Target, an RNA polymerase sigma-70 region 2 domain-containing protein: MDNHEQFTRRWTEAQPIVAGYINAVVADFQEAEDLLQNVAVILLRKFPEYDAQRPFVAWAIGIAKREVLMARRHHARNFLCYPTIAMDNKNVIDNRGHR

Starting nanobody, numbered sequentially along the chain: QVQLQESGGGLVQAGGSLRLSCTVSGRTDDVKTMGWFRQAAGKGREFVAAMSWVLDTTYHTDSVKGRFTISKDSAKNTMYLQMNSLKPEDTAVYYCAHRFYVRPTTNPERYGNWGQGTQVTVSS

Predicted structure:
């Protein structure tokens, strides 16, 4: 089984959990989908370095946390007001503390 | 910040060709996707083409498929739009833009920084 097949199996199991985390902390649905794709690409590129004795999901969540923080810094540089992203998301309940 | 500069616009007869360039500088590691948009007089910005800077995948709007080709020269941090078989309806200001995300989109509001634009005029 090549690296792409091994990655696909582990990512298939991890993706719903990673998506759940991102959706919980990112109000804009399209940005959440964009971040999920960024995380997938990073994990694929780093998969040859993955230590199979550590939980893949934990590693994936760590990457997702970093990507969320980097996205927030990117918005701060290019747009001073973060509420626009939060206000455009219909999921008001999932956006607690962003008001 | 990411800084973008277009060049290569001009006046060309229908059926002719132009190659646009977009040079990227500044925080280039923030660039995951690059796109070309165009804006005709009195219209909104229209998606033309995009390229994942990370995956090298390309996307074109249907009206330019087969006529326009997006490419990059990584050594020069430059994206190109080769425009062949130009038509008067291709007349517009062409803008390049970047995204922090690997996934392209046709929505200009989802792009980060923009270039200043370069005029392309296609005469009959």
């Amino acid at each position: 089984m090549d690296n792409h097949e091994q990655f696909t199996r582990r990512w298939t199991e991890a993706q719903p959990i990673v998506a759940g985390y991102i959706n919980a902390v990112v109000a804009d649905f399209q940005e959440a989908e964009d971040l999920l794709q960024n995380v997938a690409v990073i994990l694929l590129r780093k998969f040859p370095e993955y230590d199979a004795q550590r939980p893949f999901v934990a590693w994936a969540i760590g990457i997702a946390k970093r990507e969320v923080l980097m996205a927030r810094r990117h918005h701060a540089r290019n747009f001073l007001c973060y509420p626009t992203i939060a206000m455009d998301n219909k999921n008001v309940i999932d956006n607690r503390g962003h008001r | 910040q990411v800084q973008l500069q277009e060049s290569g616009g001009g006046l060309v007869q229908a059926g002719g060709s132009l190659r646009l360039s977009c040079t990227v500088s500044g925080r280039t590691d923030d660039v995951k996707t690059m796109g070309w948009f165009r804006q005709a007089a009195g219209k909104g910005r229209e998606f033309v083409a995009a390229m994942s800077w990370v995956l090298d995948t390309t996307y074109h709007t249907d009206s330019v498929k087969g006529r326009f080709t997006i490419s990059k020269d990584s050594a020069k941090n430059t994206m190109y739009l080769q425009m062949n078989s130009l038509k008067p309806e291709d007349t517009a200001v062409y803008y390049c833009a970047h995204r922090f995300y690997v996934r392209p989109t046709t929505n200009p509001e989802r792009y980060g920084n923009w270039g200043q634009g370069t005029q392309v005029t296609v005469s009959s």

None of these binders was made or assayed, so every structure and binding effect described is a computed prediction.

## Round 1: H98G+F100N+Y101T

All three substitutions fall in the binder's CDR3. H98 has no lasting target contact, F100 packs against target H74 and hydrogen-bonds through its backbone to N38, and Y101 lies against target E31, D34 and L35, hydrogen-bonding to E31.

Predicted binding is much weaker, and the starting design remains the running best. The variant cannot be placed reliably. Small polar side chains probably cannot replace the packing of two aromatic rings.

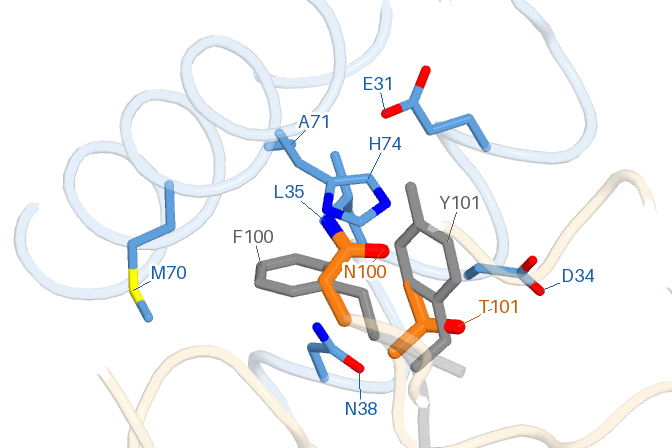
Y101T and F100N, with old side chains in gray, new ones in orange, and target residues including E31, D34, N38 and H74 in blue. The close-ups each come from a single predicted structure, whose polar contacts are dashed; only those that persist from model to model count as bonds in the text.

## Round 2: R27P+Y101L

R27 in CDR1 has no regular partner, while Y101 covers target E31, D34 and L35.

The variant ranks far lower and is dropped. Leucine still touches target D34 and L35 but loses E31, and the binder shifts. The missing tyrosine ring and hydroxyl are a likely cause, although proline may also distort CDR1.

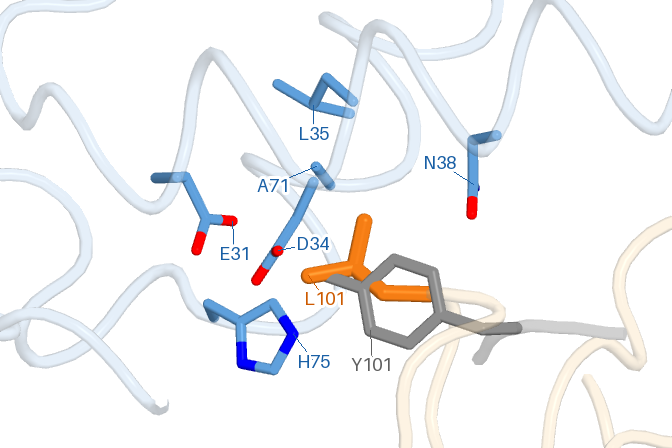
Y101L beside target E31, D34 and L35.

## Round 3: H98S+F100L+Y101K

The substitutions replace the non-contacting H98, the F100 ring on target H74, and the Y101 ring on target E31, D34 and L35.

Predicted affinity falls sharply, leaving the running best unchanged. No dependable binding geometry emerges. Lysine might seem suited to the acidic patch, but its charge apparently cannot offset what these changes remove.

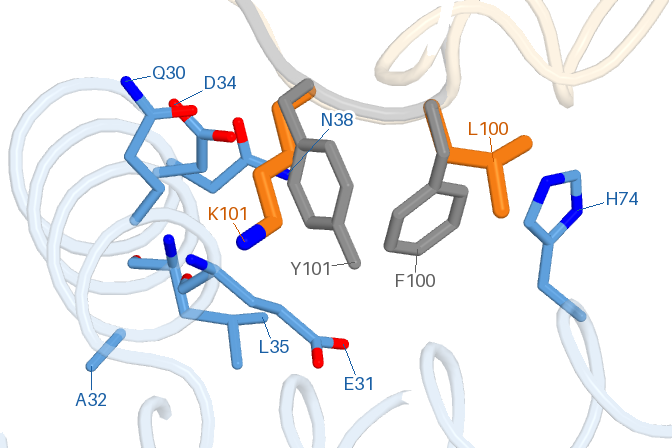
Y101K and F100L, overlaid on the earlier design's pose, with target E31, D34, N38 and H74.

## Round 4: D30G+R99G+F100Y

D30 in CDR1 grazes target H74. In CDR3, R99 forms a salt bridge with target D34, and F100 contacts target N38 and H74.

This combination ranks lower and is not kept. Y100 hydrogen-bonds to target E67 and packs with M70 and A71. In the shifted pose, binder K32 and R110 pair with target E67 and D34 respectively, but binder L55 leaves target V41. Two new glycines may loosen the loops enough to outweigh the added contacts.

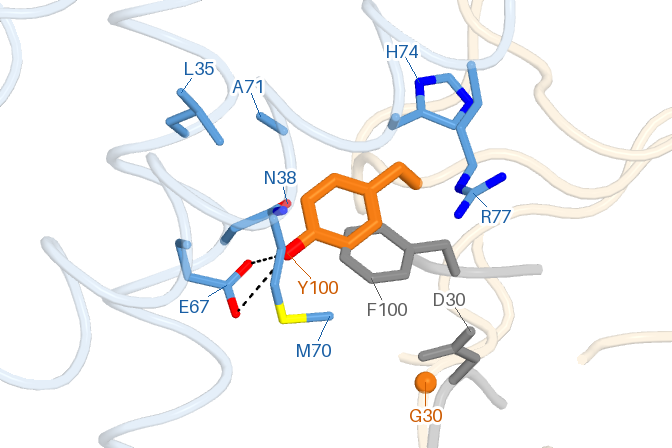
F100Y and D30G with target E67, M70, A71 and H74.

## Round 5: K32R+T105S

Neither K32 in CDR1 nor T105 in CDR3 touches the target consistently.

Predicted binding is stronger, and both substitutions enter the running best. R32 forms a salt bridge with target E67, while S105 stays out of contact. Binder H98 also meets target H74, and binder N113 hydrogen-bonds to target N78. The new charge pair is a plausible contributor, though the two substitutions are not separated here.

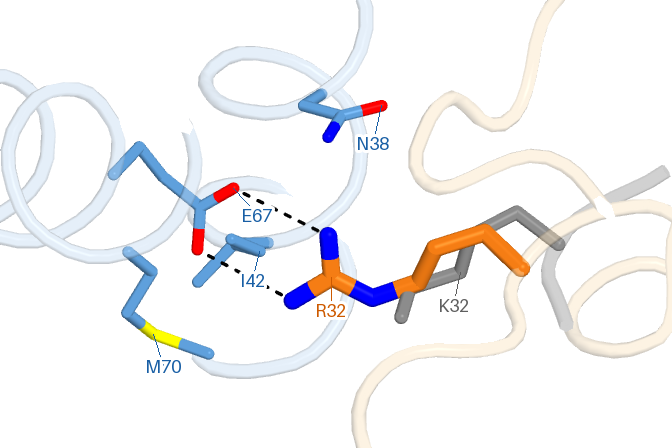
K32R near target N38, I42, E67 and M70.

## Round 6: R27K

In the running best, binder R27 rests against target R77, bringing two positive charges together.

Predicted affinity is essentially unchanged, so R27 stays. Lysine makes the same contact, while binder N113 loses its hydrogen bond to target N78. One long cationic side chain presumably offers much the same packing and repulsion as the other.

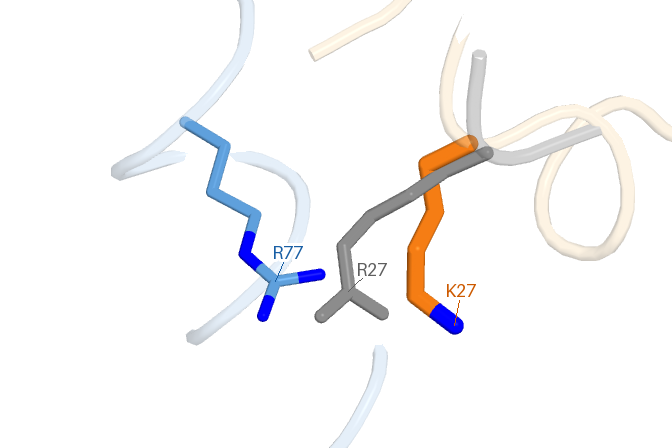
R27K beside target R77.

## Round 7: F100M+Y101R+R103P

Binder F100 now packs against target M70, A71 and H74. Y101 hydrogen-bonds to target E31 and H75 amid its packing contacts, and R103 touches target E33 and pairs with D34.

The result ranks far lower and is discarded. It has no trustworthy pose from which to read contacts. Removing both rings and a salt bridge, while constraining the backbone with proline, probably disrupts the binding surface of CDR3.

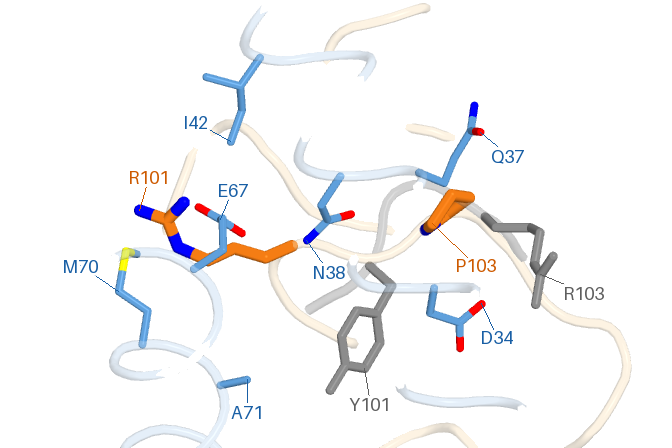
Y101R and R103P, overlaid on the earlier design's pose, with target D34, Q37, N38 and E67.

## Round 8: P108G+G112S

Further along CDR3, P108 makes no persistent contact and G112 only brushes target H74.

Predicted binding holds level, and neither substitution is kept. S112 packs against target H74 and hydrogen-bonds to it, but binder H98 loses that same partner, and binder D30 loses a salt bridge to target R77. The gains and losses may cancel.

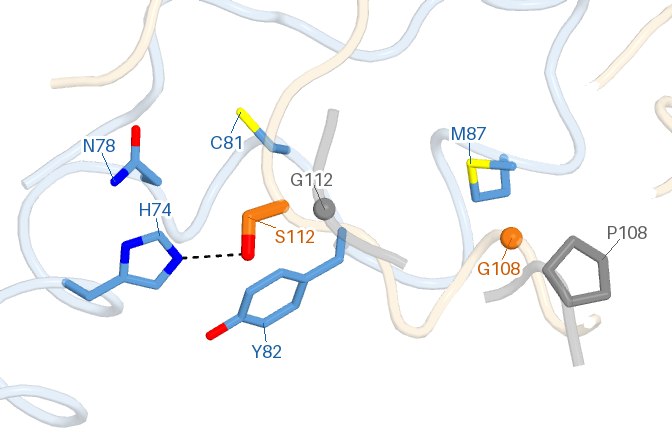
G112S and P108G with target H74, N78, Y82 and M87.

## Round 9: M34V+F100I+E109Y

Binder M34 in CDR1 has no stable target contact. F100 sits against target M70, A71 and H74, and E109 in CDR3 skims target Y82.

Predicted affinity rises, and all three substitutions are carried forward. I100 keeps the same packing partners and the backbone hydrogen bond to target N38, while V34 and Y109 make no steady contact. The pose shifts, parting binder H98 from target H74 and binder Y101 from target N38. The contacts do not explain the gain or show which substitution supplies it.

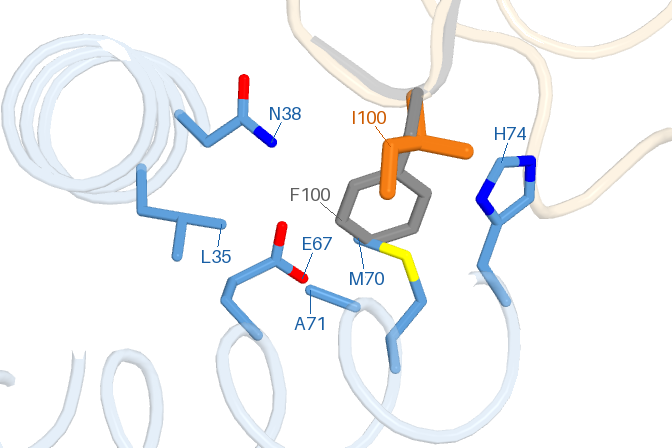
F100I among target N38, M70, A71 and H74.

## Round 10: I100T+Y101R+V102I

Binder I100 contacts target M70, A71 and H74, and Y101 covers target E31, D34 and L35. V102 lies along target Q37, N38 and V41, with a backbone hydrogen bond to N38.

Predicted binding is far weaker, so the running best stands. R101 forms a salt bridge with target E31, but T100 loses target A71 and I102 loses target Q37. As in round 3, a positive charge seems a poor exchange for tyrosine, though the neighboring changes may share the blame.

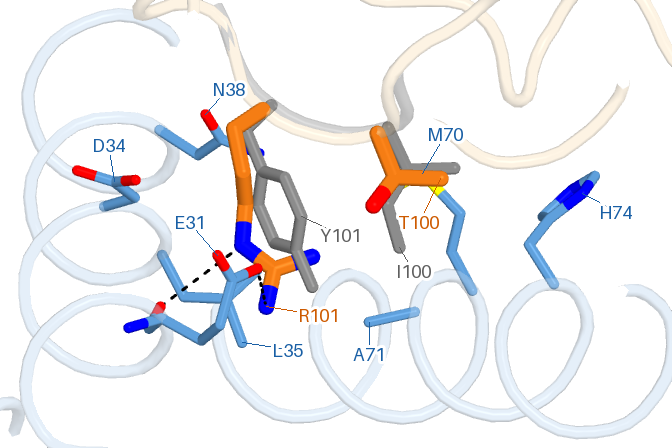
Y101R and I100T, with the old binder overlaid on the new pose, near target E31, D34, M70 and H74.

## Round 11: I100L+N113H

I100 packs against target M70, A71 and H74, while N113, at the end of CDR3, lightly touches target N78.

Predicted affinity falls steeply and the pair is rejected. L100 loses target A71, H113 only grazes target N78 and Y82, and binder R27 moves off target R77. Leucine branches further from the backbone than isoleucine and may fit less well, but an effect of H113 cannot be excluded.

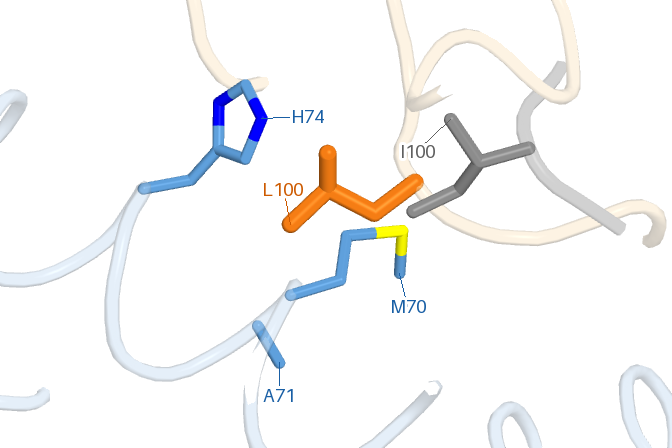
I100L with target M70, A71 and H74.

## Round 12: N113K

Binder N113 makes only a glancing contact with target N78.

The variant ranks about the same, and N113 is retained. The pose shifts, but lysine merely brushes target N78 and C81. This position seems too peripheral for the added charge to matter.

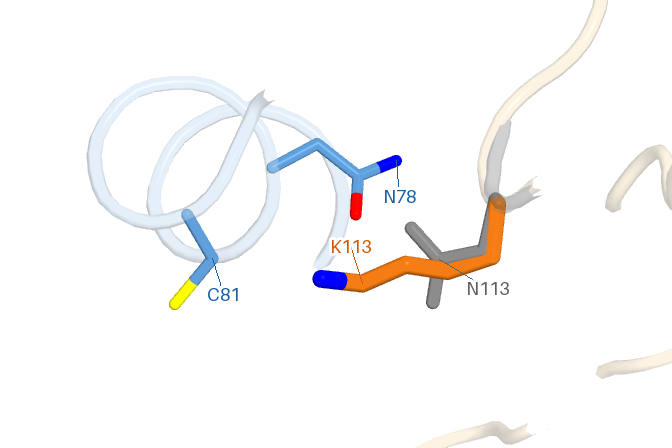
N113K near target N78 and C81, with the old binder overlaid on the new pose.

## Round 13: L55F+I100F+R110Y

L55 in CDR2 touches target V41, and I100 sits on target M70, A71 and H74. R110 in CDR3 pairs with target D28 and rests against Q30.

Predicted binding is much weaker, and nothing is carried forward. F55 adds target L44 and F100 keeps isoleucine's partners, but Y110 has no lasting contact, and binder V54 loses its backbone hydrogen bond to target R45. The lost polar contacts may contribute, as may reversing part of round 9.

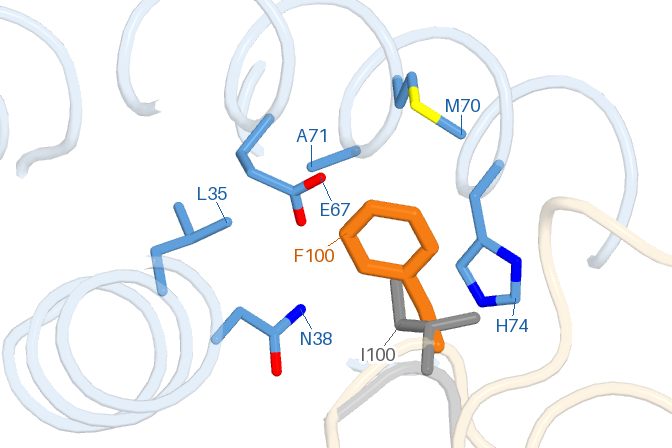
I100F among target N38, M70, A71 and H74.

## Round 14: R27F+V102A

Binder R27 lies near the like charges of target R73 and R77, touching the latter. V102 packs along target Q37, N38 and V41.

Predicted affinity shows no real change, and the running best is retained. F27 stays on target R77, and A102 keeps target V41 and the backbone bond to N38. Binder V54 gains target I42, while binder R110 loses target D28. Relief of repulsion could be balancing the reduced packing of alanine.

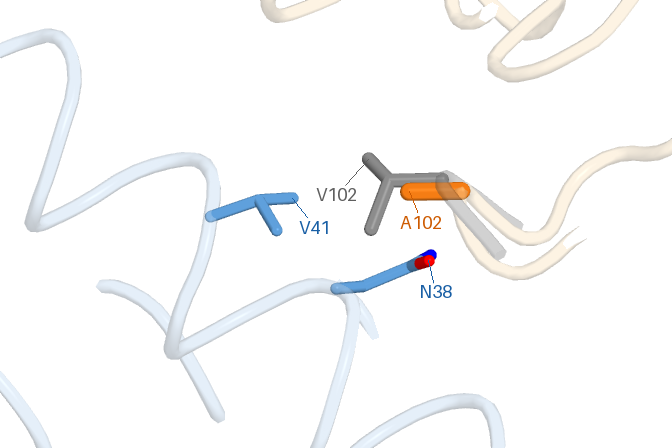
V102A beside target N38 and V41, with the old binder overlaid on the new pose.

## Round 15: R32K

Binder R32, which forms a salt bridge with target E67, returns to the original lysine.

The two rank about equally, and R32 stays. In this background lysine also reaches target E67 and packs against N38, although binder R27 and R110 lose contacts as the pose moves. The bridge therefore does not need arginine, a reason for caution in crediting it with the gain in round 5.

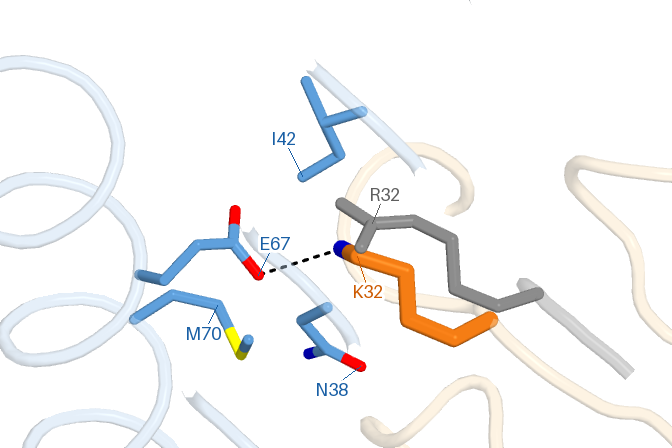
R32K near target N38, I42 and E67.

## Round 16: R32Y

A neutral aromatic side chain replaces binder R32, the salt-bridge partner of target E67.

Predicted binding is about as strong as before, and tyrosine is not adopted. Y32 hydrogen-bonds to target E67 and lies against N38. A hydrogen bond with added packing can apparently stand in for the charge pair.

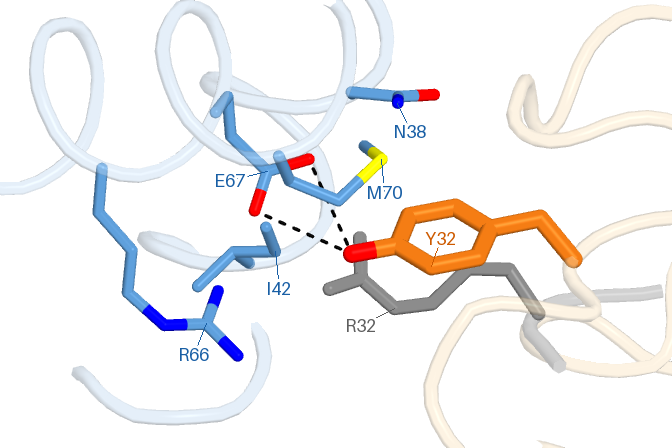
R32Y near target N38, R66 and E67.

## Round 17: V54I+L55W+I100V

In CDR2, V54 meets target R45 through packing and a backbone hydrogen bond, and L55 touches target V41. I100 contacts target M70, A71 and H74.

The variant ranks level with the running best and does not replace it. I54 reaches target V41, W55 adds target L44, and V100 loses target A71. Larger CDR2 side chains may compensate, or valine may suffice because it branches like isoleucine. Either way, losing A71 is not always accompanied by a fall like those in rounds 10 and 11.

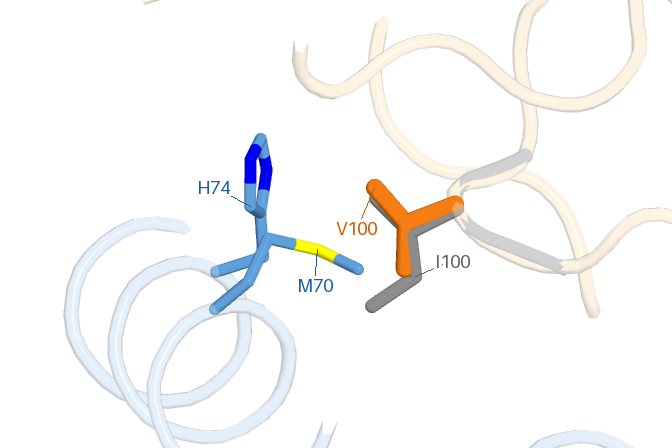
I100V beside target M70 and H74, with the old binder overlaid on the new pose.

## Round 18: R99K

R99 in CDR3 forms a salt bridge with target D34.

Predicted affinity rises, and K99 joins the running best. Lysine itself holds no steady contact, but the binder resettles: its R32 packs against target N38, V54 reaches target I42, and R27 moves from target R77 to R73. Binder R110 leaves target D28 and Q30 and is now paired with D34. The gain belongs to this one substitution and probably arises indirectly, through the altered pose.

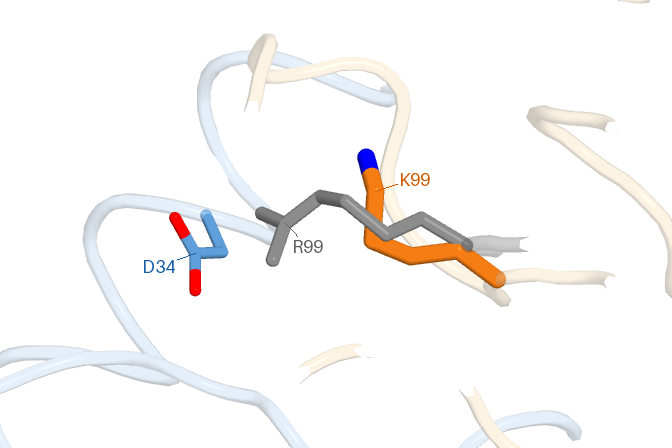
R99K with target D34.

## Round 19: I100H+Y109H

I100 rests on target M70, A71 and H74. Binder Y109 now packs against target I93 and shares a backbone-to-backbone hydrogen bond with target G97.

The pair ranks lower and is set aside. H100 keeps isoleucine's partners and binder D30 gains a hydrogen bond to target H74, but H109 lets go of the target loop. That loss, a more polar residue on the M70 and A71 surface, or both could account for the decline.

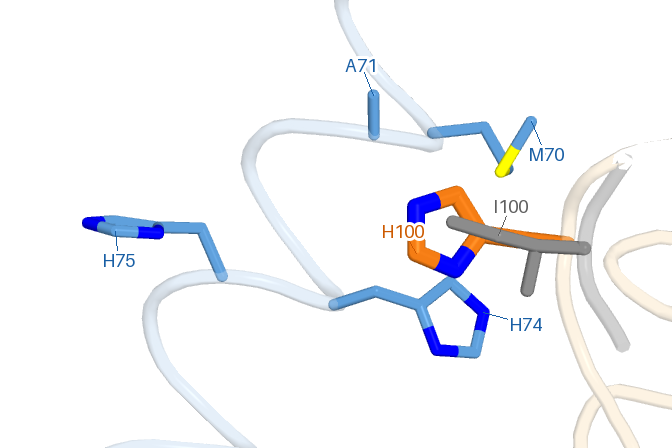
I100H among target M70, A71, H74 and H75.

## What the predictions favor

The best design is the one from round 18, carrying K32R+M34V+R99K+F100I+T105S+E109Y. It ranks far higher than the start, and its interface is predicted with confidence.

Final sequence: QVQLQESGGGLVQAGGSLRLSCTVSGRTDDVRTVGWFRQAAGKGREFVAAMSWVLDTTYHTDSVKGRFTISKDSAKNTMYLQMNSLKPEDTAVYYCAHKIYVRPSTNPYRYGNWGQGTQVTVSS

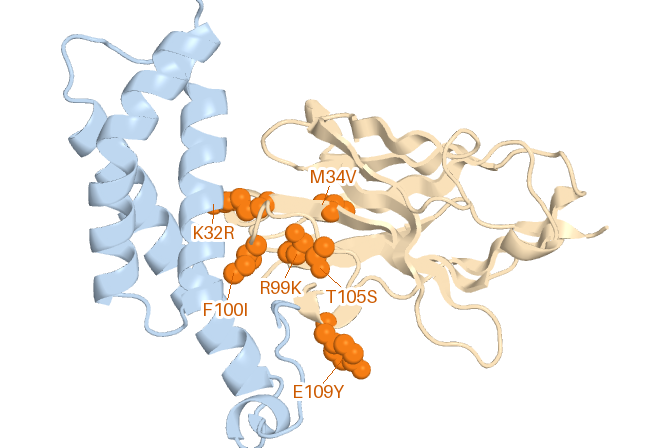
The whole final complex, with the target in pale blue, the binder in pale orange and side chains that differ from the start as orange spheres.

The predictions favor an interface built on binder positions 100 to 102, with the backbones of 100 and 102 hydrogen-bonded to target N38. Position 101 suits tyrosine, which packs across target E31, D34 and L35 and hydrogen-bonds to E31. Every variant replacing it ranks far lower, though each carries other changes too. Position 100 suits a hydrophobic side chain against target M70, A71 and H74, with isoleucine in the best design and valine tolerated in one combination. Position 102 takes a small hydrophobic residue against target V41.

Around this core, the models favor hydrophobic residues at binder 54 and 55, facing target V41, I42, L44 and R45. Binder 32 can reach target E67 as arginine, lysine or tyrosine. Binder R103 and R110 pair with target D34, binder D30 pairs with target R73, and binder Y109 holds the target loop at I93 and G97. At binder 99, lysine ranks above arginine despite giving up a salt bridge.

The combinations to avoid, on these predictions, are those that replace Y101, even with a complementary charge, or that put a polar residue or leucine at 100. Variants introducing proline at 27 or 103, or removing R110, also rank much lower, although none isolates that change.